# A minibinder against a SnoaL-like domain-containing protein

The binder covers a stretch of this SnoaL-like domain-containing protein where helices meet strands, with leucines and other nonpolar side chains bordered by polar and charged ones. The binder is a helical protein of 87 residues. All structures and binding effects described here are computed, not measured.

Target sequence: MTKKEALSFIKEMYEEVLTKFNIEKVETYFSPEYQQVTDGEVSTLDEFKKHLSTLKGLTKQLEIPAFHDVLFEEETQQGCFRYTVHVELANGDRGFIDVMALFTLLDGKIIRCDELTRAHEKHETFEQLGHIS

Starting binder sequence: SSNSAVAALISLMILFPGGGGKSMQNKMDKFLKKLDDADAEDLKDRLKSIKEIRKLIRKLMDPEDAKEYDKQFDYLEKEIEKKIKNQ

The two are predicted to dock like this:
């Protein structure tokens, strides 16, 4: 994929899979051989789909208002996305999660994602998302 | 509002679970350490939120799958209950 194609594809994936919870579209974006590595822990595609299904039932709203940093290297087919997830759970509680995700593409699909995540520990009044500590 | 850290932690447990290894334990321990400054009312509010979300998970998942999360929830609830008792 070109940089432009890959960025559009991954952003579309985030909208369809995480924000809309269209779990039936997971195989449109992800390889059957997908491995998710989050904070050093490995998950398969089937495990990812199961966890999405659980989160879908618990979530009133999930959004990614902006991607803070987006990089793509065409030679390696790797894309890095830095962003904050805004989640509202069914009980009305809202949470915020910082994510740095490194995607690897193969044959027009996501085959691997390496992620570092940080849950916000306090509700902050800081409105500018560009200041991550 | 005081429950935003709970919602974030549990959303991580579900969306990015990583098999329940050392990384998730470290995140729970960091969450619990931040509660060292919390008063009893705040601790009780957080415990209430955790119990509400746990109840929802048990409703939505097969009992065998929900069992994978019970260990983490048992740990969080027990540690918060200890902190309340030590007030």
């Amino acid at each position: 994929m070109t940089k432009k194609e890959a960025l559009s594809f991954i952003k579309e994936m985030y909208e369809e899979v995480l924000t809309k919870f269209n779990i039936e579209k997971v195989e449109t974006y992800f390889s059957p051989e997908y491995q998710q590595v989050t904070d050093g822990e490995v998950s398969t595609l089937d495990e990812f789909k199961k966890h999405l299904s659980t989160l879908k039932g618990l979530t009133k709203q999930l959004e990614i208002p902006a991607f803070h940093d987006v990089l793509f290297e065409e030679e390696t087919q790797q894309g890095c996305f830095r962003y904050t997830v805004h989640v509202e759970l069914a009980n009305g509680d809202r949470g915020f999660i910082d994510v740095m995700a490194l995607f690897t593409l193969l044959d027009g699909k996501i085959i691997r994602c390496d992620e570092l995540t940080r849950a916000h520990e306090k509700h902050e009044t800081f409105e500018q998302l560009g200041h991550i500590s | 509002s005081s429950n935003s850290a709970v919602a974030a932690l549990i959303s991580l447990m579900i969306l990015f679970p990583g098999g329940g290894g050392k990384s998730m334990q470290n995140k729970m321990d960091k969450f619990l350490k931040k509660l060292d400054d919390a008063d009893a009312e705040d601790l009780k509010d957080r415990l209430k939120s955790i119990k509400e979300i746990r109840k929802l998970i048990r409703k939505l998942m097969d009992p065998e799958d929900a069992k994978e999360y019970d260990k983490q929830f048992d740990y969080l609830e027990k540690e918060i209950e200890k902190k309340i008792k030590n007030q």

Each round applies one or more replacements to the working design, the best so far, and is compared with it.

## Round 1: S23H, S49F, L60T

Binder S23, in helix 2, hydrogen-bonds to the backbone of target D39. In helix 3, S49 hydrogen-bonds to target D93, and L60 rests on target G57 and L58.

Predicted binding is weaker, with no reliable placement of the binder. Phenylalanine cannot make the serine's hydrogen bond and threonine offers less nonpolar surface than leucine, but any of the three replacements could be responsible.

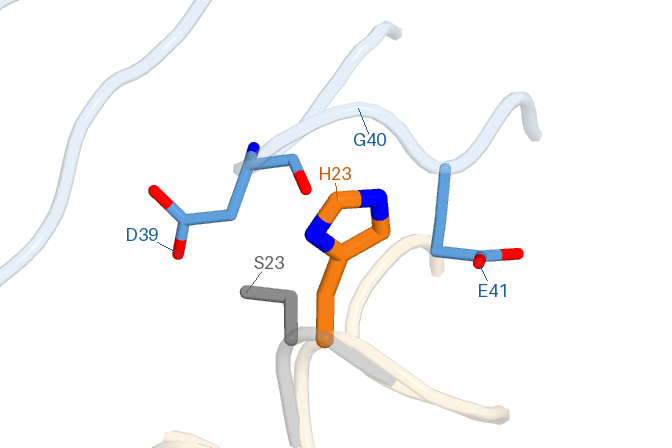
S23H near target D39, G40 and E41, with the old side chain gray, the new one orange and target residues blue. Each close-up shows one of several predicted models, with close polar atoms joined by dashes; only those that persist from model to model count as bonds in the text.

## Round 2: K22E

Binder K22, in helix 2, only grazes target E41.

The replacement makes predicted binding much weaker and leaves the pose uncertain. A likely cause is repulsion between the new glutamate and target E41 and D39.

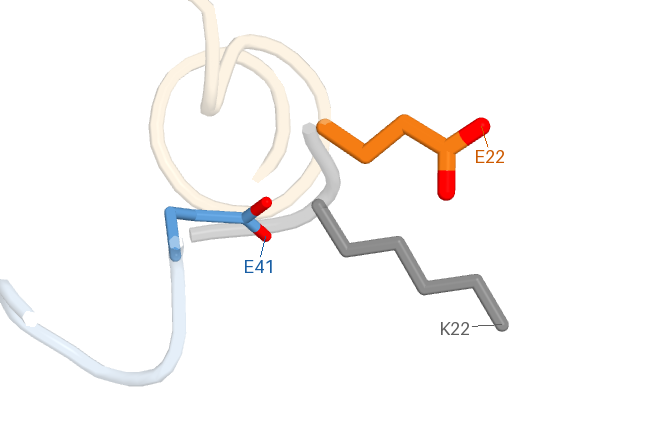
K22E, laid onto the earlier design's pose, near target E41.

## Round 3: I14V

Binder I14, in helix 1, lies against target T54, L55 and L58.

Predicted binding is stronger, and I14V enters the working design. Valine keeps the same partners with one carbon fewer, so it may fit the target helix more comfortably, though the contacts alone do not explain the gain.

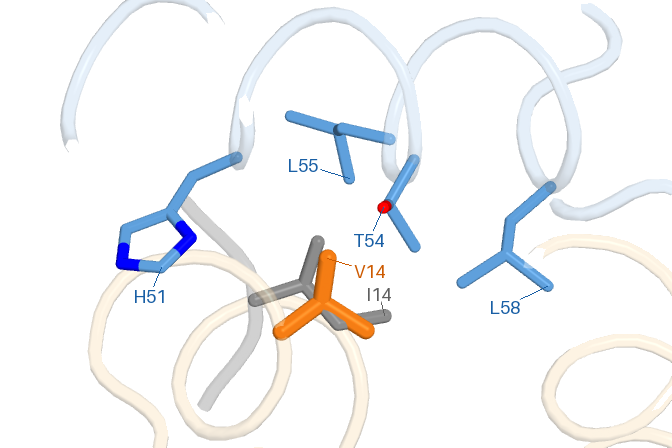
I14V with target H51, T54, L55 and L58.

## Round 4: P17L

Binder P17, at the end of helix 1, sits against target H51.

This variant has much weaker predicted binding and is set aside. No dependable pose emerges to show why. Removing proline's ring frees the backbone, with effects that may depend on the surrounding sequence.

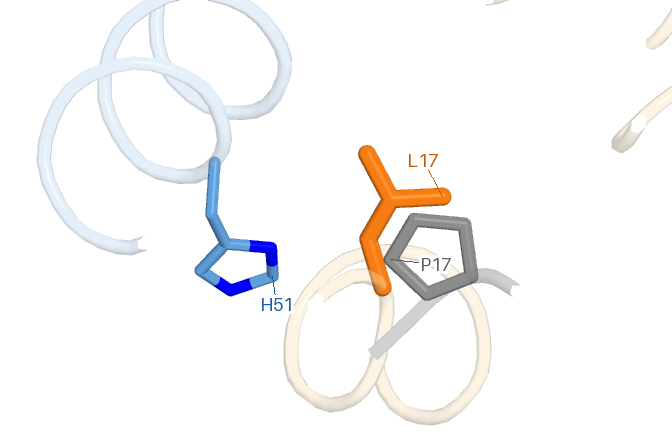
P17L near target H51.

## Round 5: F16Y, E52F, L56F

Binder F16, in helix 1, touches target T38. In helix 3, E52 hydrogen-bonds to target N91 and L56 leans on target L58.

Together the replacements give much weaker predicted binding and no settled pose. The glutamate's hydrogen bond becomes impossible, and the added bulk may crowd the interface, but their shares cannot be separated.

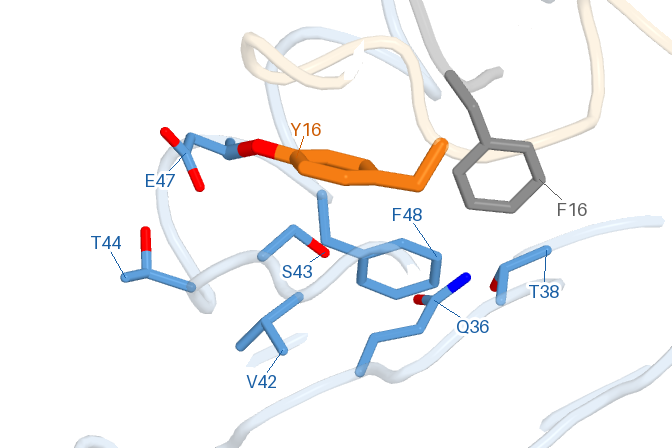
F16Y with target residues including Q36, T38, E47 and F48.

## Round 6: A5V, L9Q, K27M

In binder helix 1, A5 touches target E121 and L9 brushes target A119. Binder K27 forms a salt bridge with target D39 and a hydrogen bond to the backbone of target T117.

Predicted binding is far weaker, and the complex cannot be modelled with confidence. Methionine can make neither of the lysine's polar interactions, a plausible cause, although the other replacements may contribute.

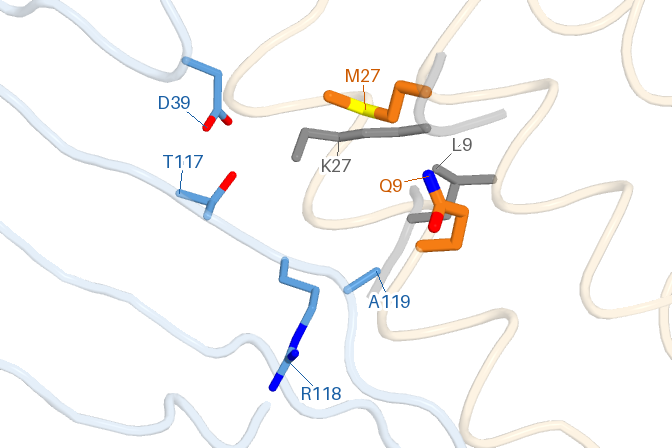
K27M and L9Q, laid onto the earlier design's pose, with target D39, T117, R118 and A119.

## Round 7: L12F, L56V, I57M

Binder L12 lies across target strand residues I97, T117 and A119. Binder L56 and I57 both meet target L58.

The result is weaker predicted binding. F12 keeps the leucine's partners and adds target R118, while V56 and M57 still reach target L58. New contacts also appear elsewhere, so the loss may reflect poorer fit rather than missing partners.

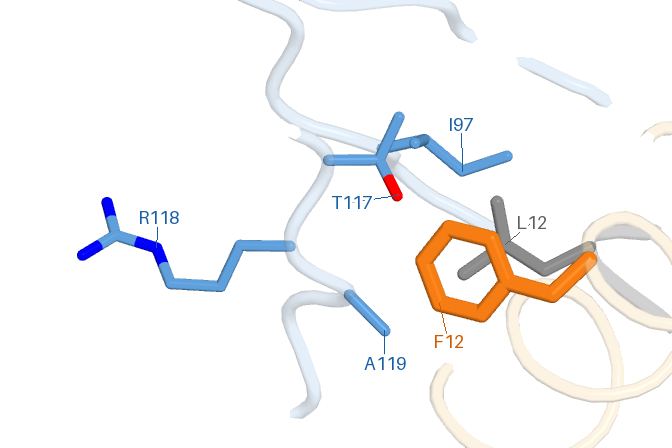
L12F with target I97, T117, R118 and A119.

## Round 8: A7G, L12M, I57K

Binder A7 nestles against target L89, D93 and R94. Binder L12 covers target I97, T117 and A119, and binder I57 touches target L58.

Predicted binding becomes much weaker, with no trustworthy pose. Glycine may loosen helix 1, and lysine brings a charge to a nonpolar contact; none of the replacements is tested alone.

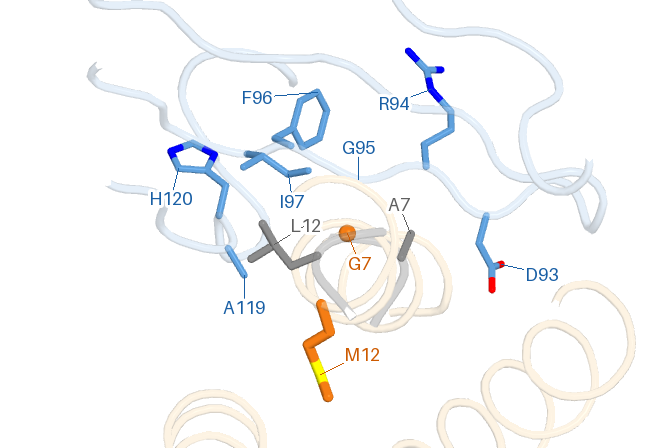
A7G and L12M, laid onto the earlier design's pose, with target residues including D93, R94, I97 and A119.

## Round 9: I10V, P17L, E79G

Binder I10 brushes target L89, binder P17 rests on target H51, and E79, in binder helix 4, has no lasting contact with the target.

Predicted binding is stronger, and all three replacements are carried forward. L17 now lies against target E41, while V10 and G79 make no persistent contact. Binder L15 gains target L18 and binder L56 gains target A90, as binder I53 loses target N91.

P17L alone greatly weakens predicted binding in round 4, so its effect evidently depends on I10V, E79G or both. A small shift in how the helices sit could account for this.

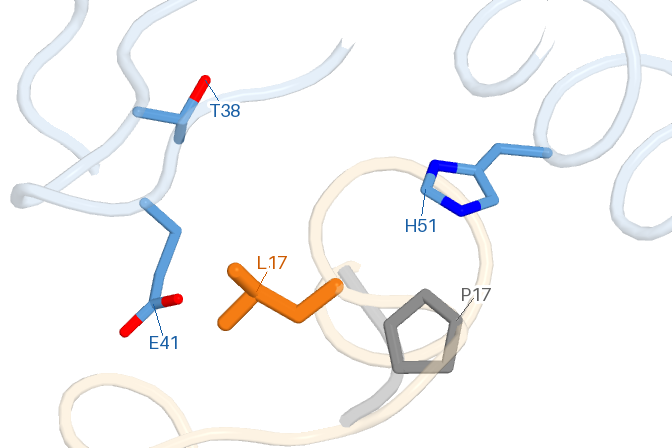
P17L with target T38, E41 and H51.

## Round 10: A5L, S11Y, L12Y

Binder A5 touches target E121, and binder S11 lightly contacts target L55, V87, L89 and I97. Binder L12 lies on target I97, T117 and A119.

The combination yields weaker predicted binding. L5 meets target H120, Y11 presses against target L55, L62, V87 and I97, and Y12 hydrogen-bonds to target D39 while leaving I97 and A119. Binder L15 loses target L18, and binder K22 loses a backbone hydrogen bond to target E41. The larger side chains may displace their neighbors.

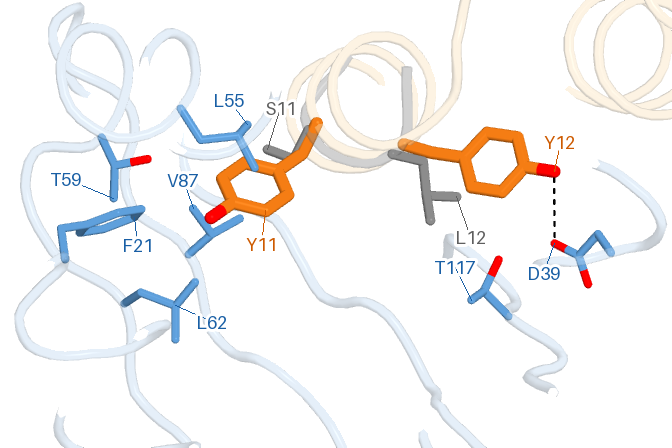
S11Y and L12Y with target residues including D39, L55, L62, V87 and T117.

## Round 11: S4D, L12M, L15G

Binder S4 hydrogen-bonds to the backbone of target R94. Binder L12 covers target I97, T117 and A119, and binder L15 sits among target L18, L52 and L55.

Predicted binding is weaker here. D4 touches target F96 in place of the hydrogen bond, and M12 keeps the leucine's partners and adds target R118. G15 only skims target H51 and L55, while binder A5, V14 and L17 lose contacts too. Emptying the leucine's nonpolar site is a likely contributor.

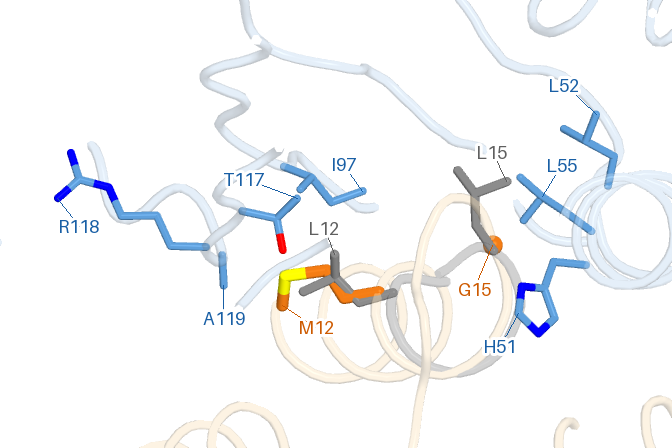
L12M and L15G with target residues including L52, L55, I97 and T117.

## Round 12: S11N, L17Y, L56V

Binder S11 grazes target L55, V87, L89 and I97, binder L17 touches target E41, and binder L56 meets target L58, A90 and N91.

Much weaker predicted binding follows, without a credible pose. Asparagine may be too polar for its surroundings, tyrosine too bulky or valine too short.

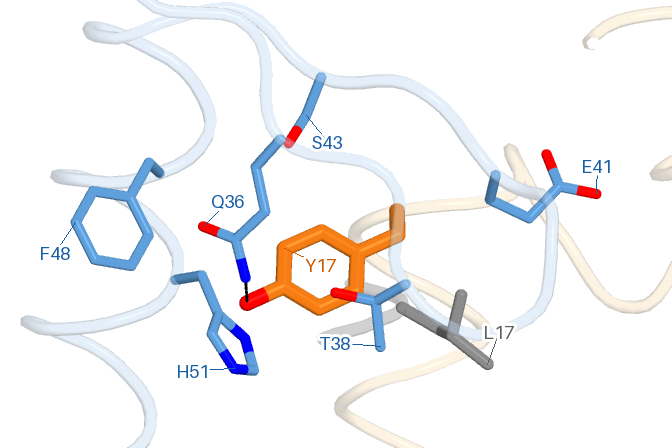
L17Y with target residues including T38, E41, F48 and H51.

## Round 13: G18S

Binder G18, in the loop after helix 1, makes slight contact with target H51.

Even this small replacement leaves predicted binding far weaker and the placement unresolved. The loop may need a backbone shape that glycine adopts more easily than other residues.

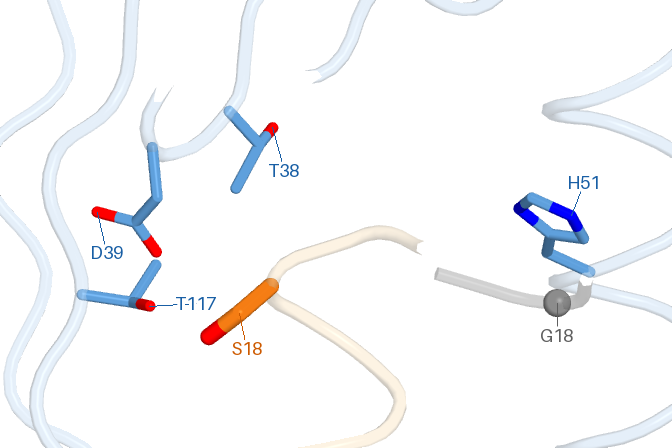
G18S, laid onto the earlier design's pose, with target T38, D39, H51 and T117.

## Round 14: S11A, L56M, L60V

Binder S11 lightly touches target L55, V87, L89 and I97. Binder L56 lies against target L58, A90 and N91, and binder L60 against target G57.

With these replacements predicted binding is stronger, and all join the working design. A11 stays in light contact, M56 keeps the leucine's partners, and V60 reaches both target G57 and L58. Binder E52 fits closer to target N91, while binder K27 lies less snugly on target D39 but retains its salt bridge. Alanine plausibly suits a helix facing nonpolar residues better than serine, though the credit belongs to the set.

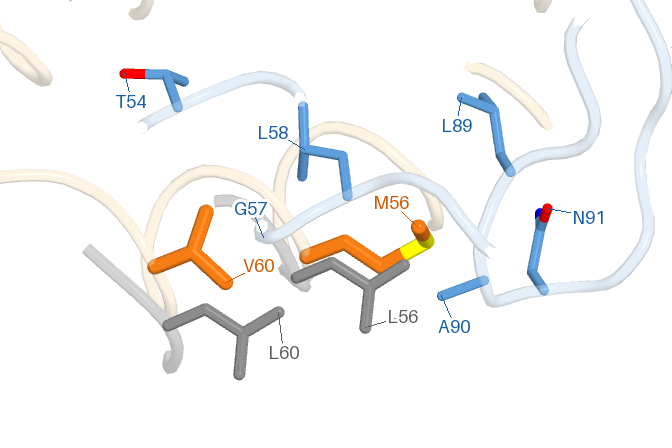
L56M and L60V with target residues including G57, L58, A90 and N91.

## Round 15: G18A, G19T, K30R

Binder G18 brushes target H51. Its loop neighbor G19, and K30 in helix 2, have no sustained target contact.

The variant shows weaker predicted binding. A18 grazes target E41 and H51, while T19 and R30 gain no steady partner. As with G18S, a less flexible loop may be the cause.

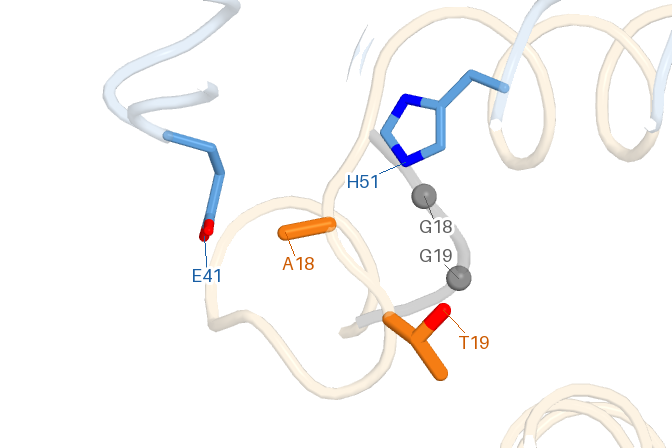
G18A and G19T near target E41 and H51.

## Round 16: E52S

Binder E52 hydrogen-bonds to target N91 and lies against it, close to the like-charged target D93.

Predicted binding is weaker. Serine keeps the hydrogen bond and removes the like charge, but no longer lies against target N91, suggesting that the longer side chain's contact outweighs any repulsion.

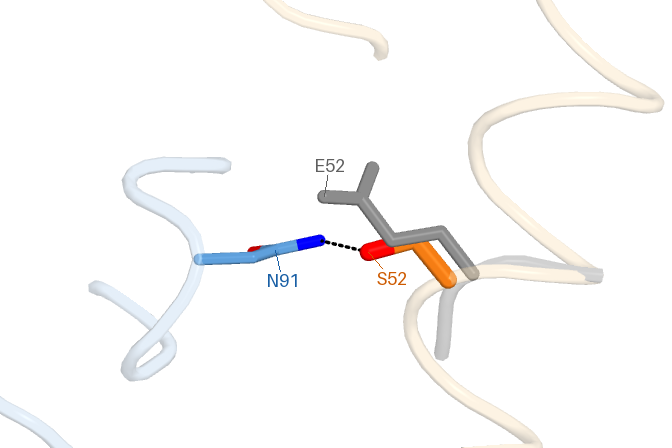
E52S with target N91.

## The final design

The best design comes from round 14 and carries I10V, S11A, I14V, P17L, L56M, L60V and E79G. Its predicted binding is much stronger than the starting design's, and its interface is modelled with confidence.

Final binder sequence: SSNSAVAALVALMVLFLGGGGKSMQNKMDKFLKKLDDADAEDLKDRLKSIKEIRKMIRKVMDPEDAKEYDKQFDYLEKGIEKKIKNQ

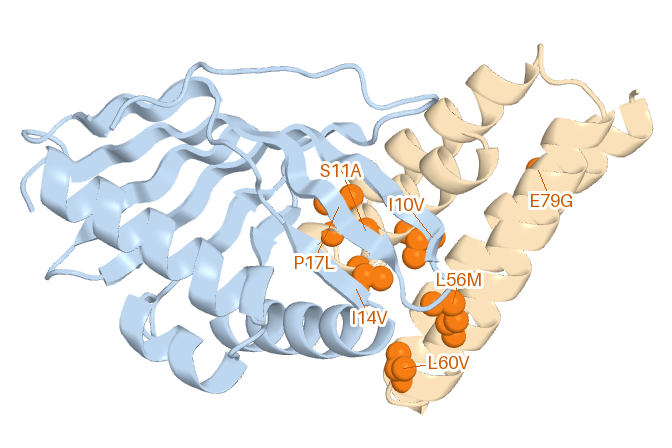
The final complex, with the target pale blue, the binder pale orange and side chains that differ from the start as orange spheres.

## What the target wants from a binder

The predictions favor a closely fitted nonpolar face on binder helix 1. Alanines at 7, 8 and 11 sit near the target strands, L12 and F16 cover target I97 and T117, and V14 and L15 meet target L55. Leucine at 17 is favored only alongside I10V and E79G. From binder helix 3, M56, I57 and V60 gather around target L58.

Around this core, the models favor binder K27 paired with target D39, hydrogen bonds from binder S4 and S49 to target R94 and D93, and the long binder E52 against target N91. Binder R46 and D65 add salt bridges to target E121 and K50, though neither position is varied.

The clearest things to avoid are a negative charge at binder position 22 and replacing the glycine at 18. Evidence from combined replacements also argues against aromatic residues at 11 and 12 and glycine at 7 or 15. Extra contacts alone do not ensure stronger predicted binding.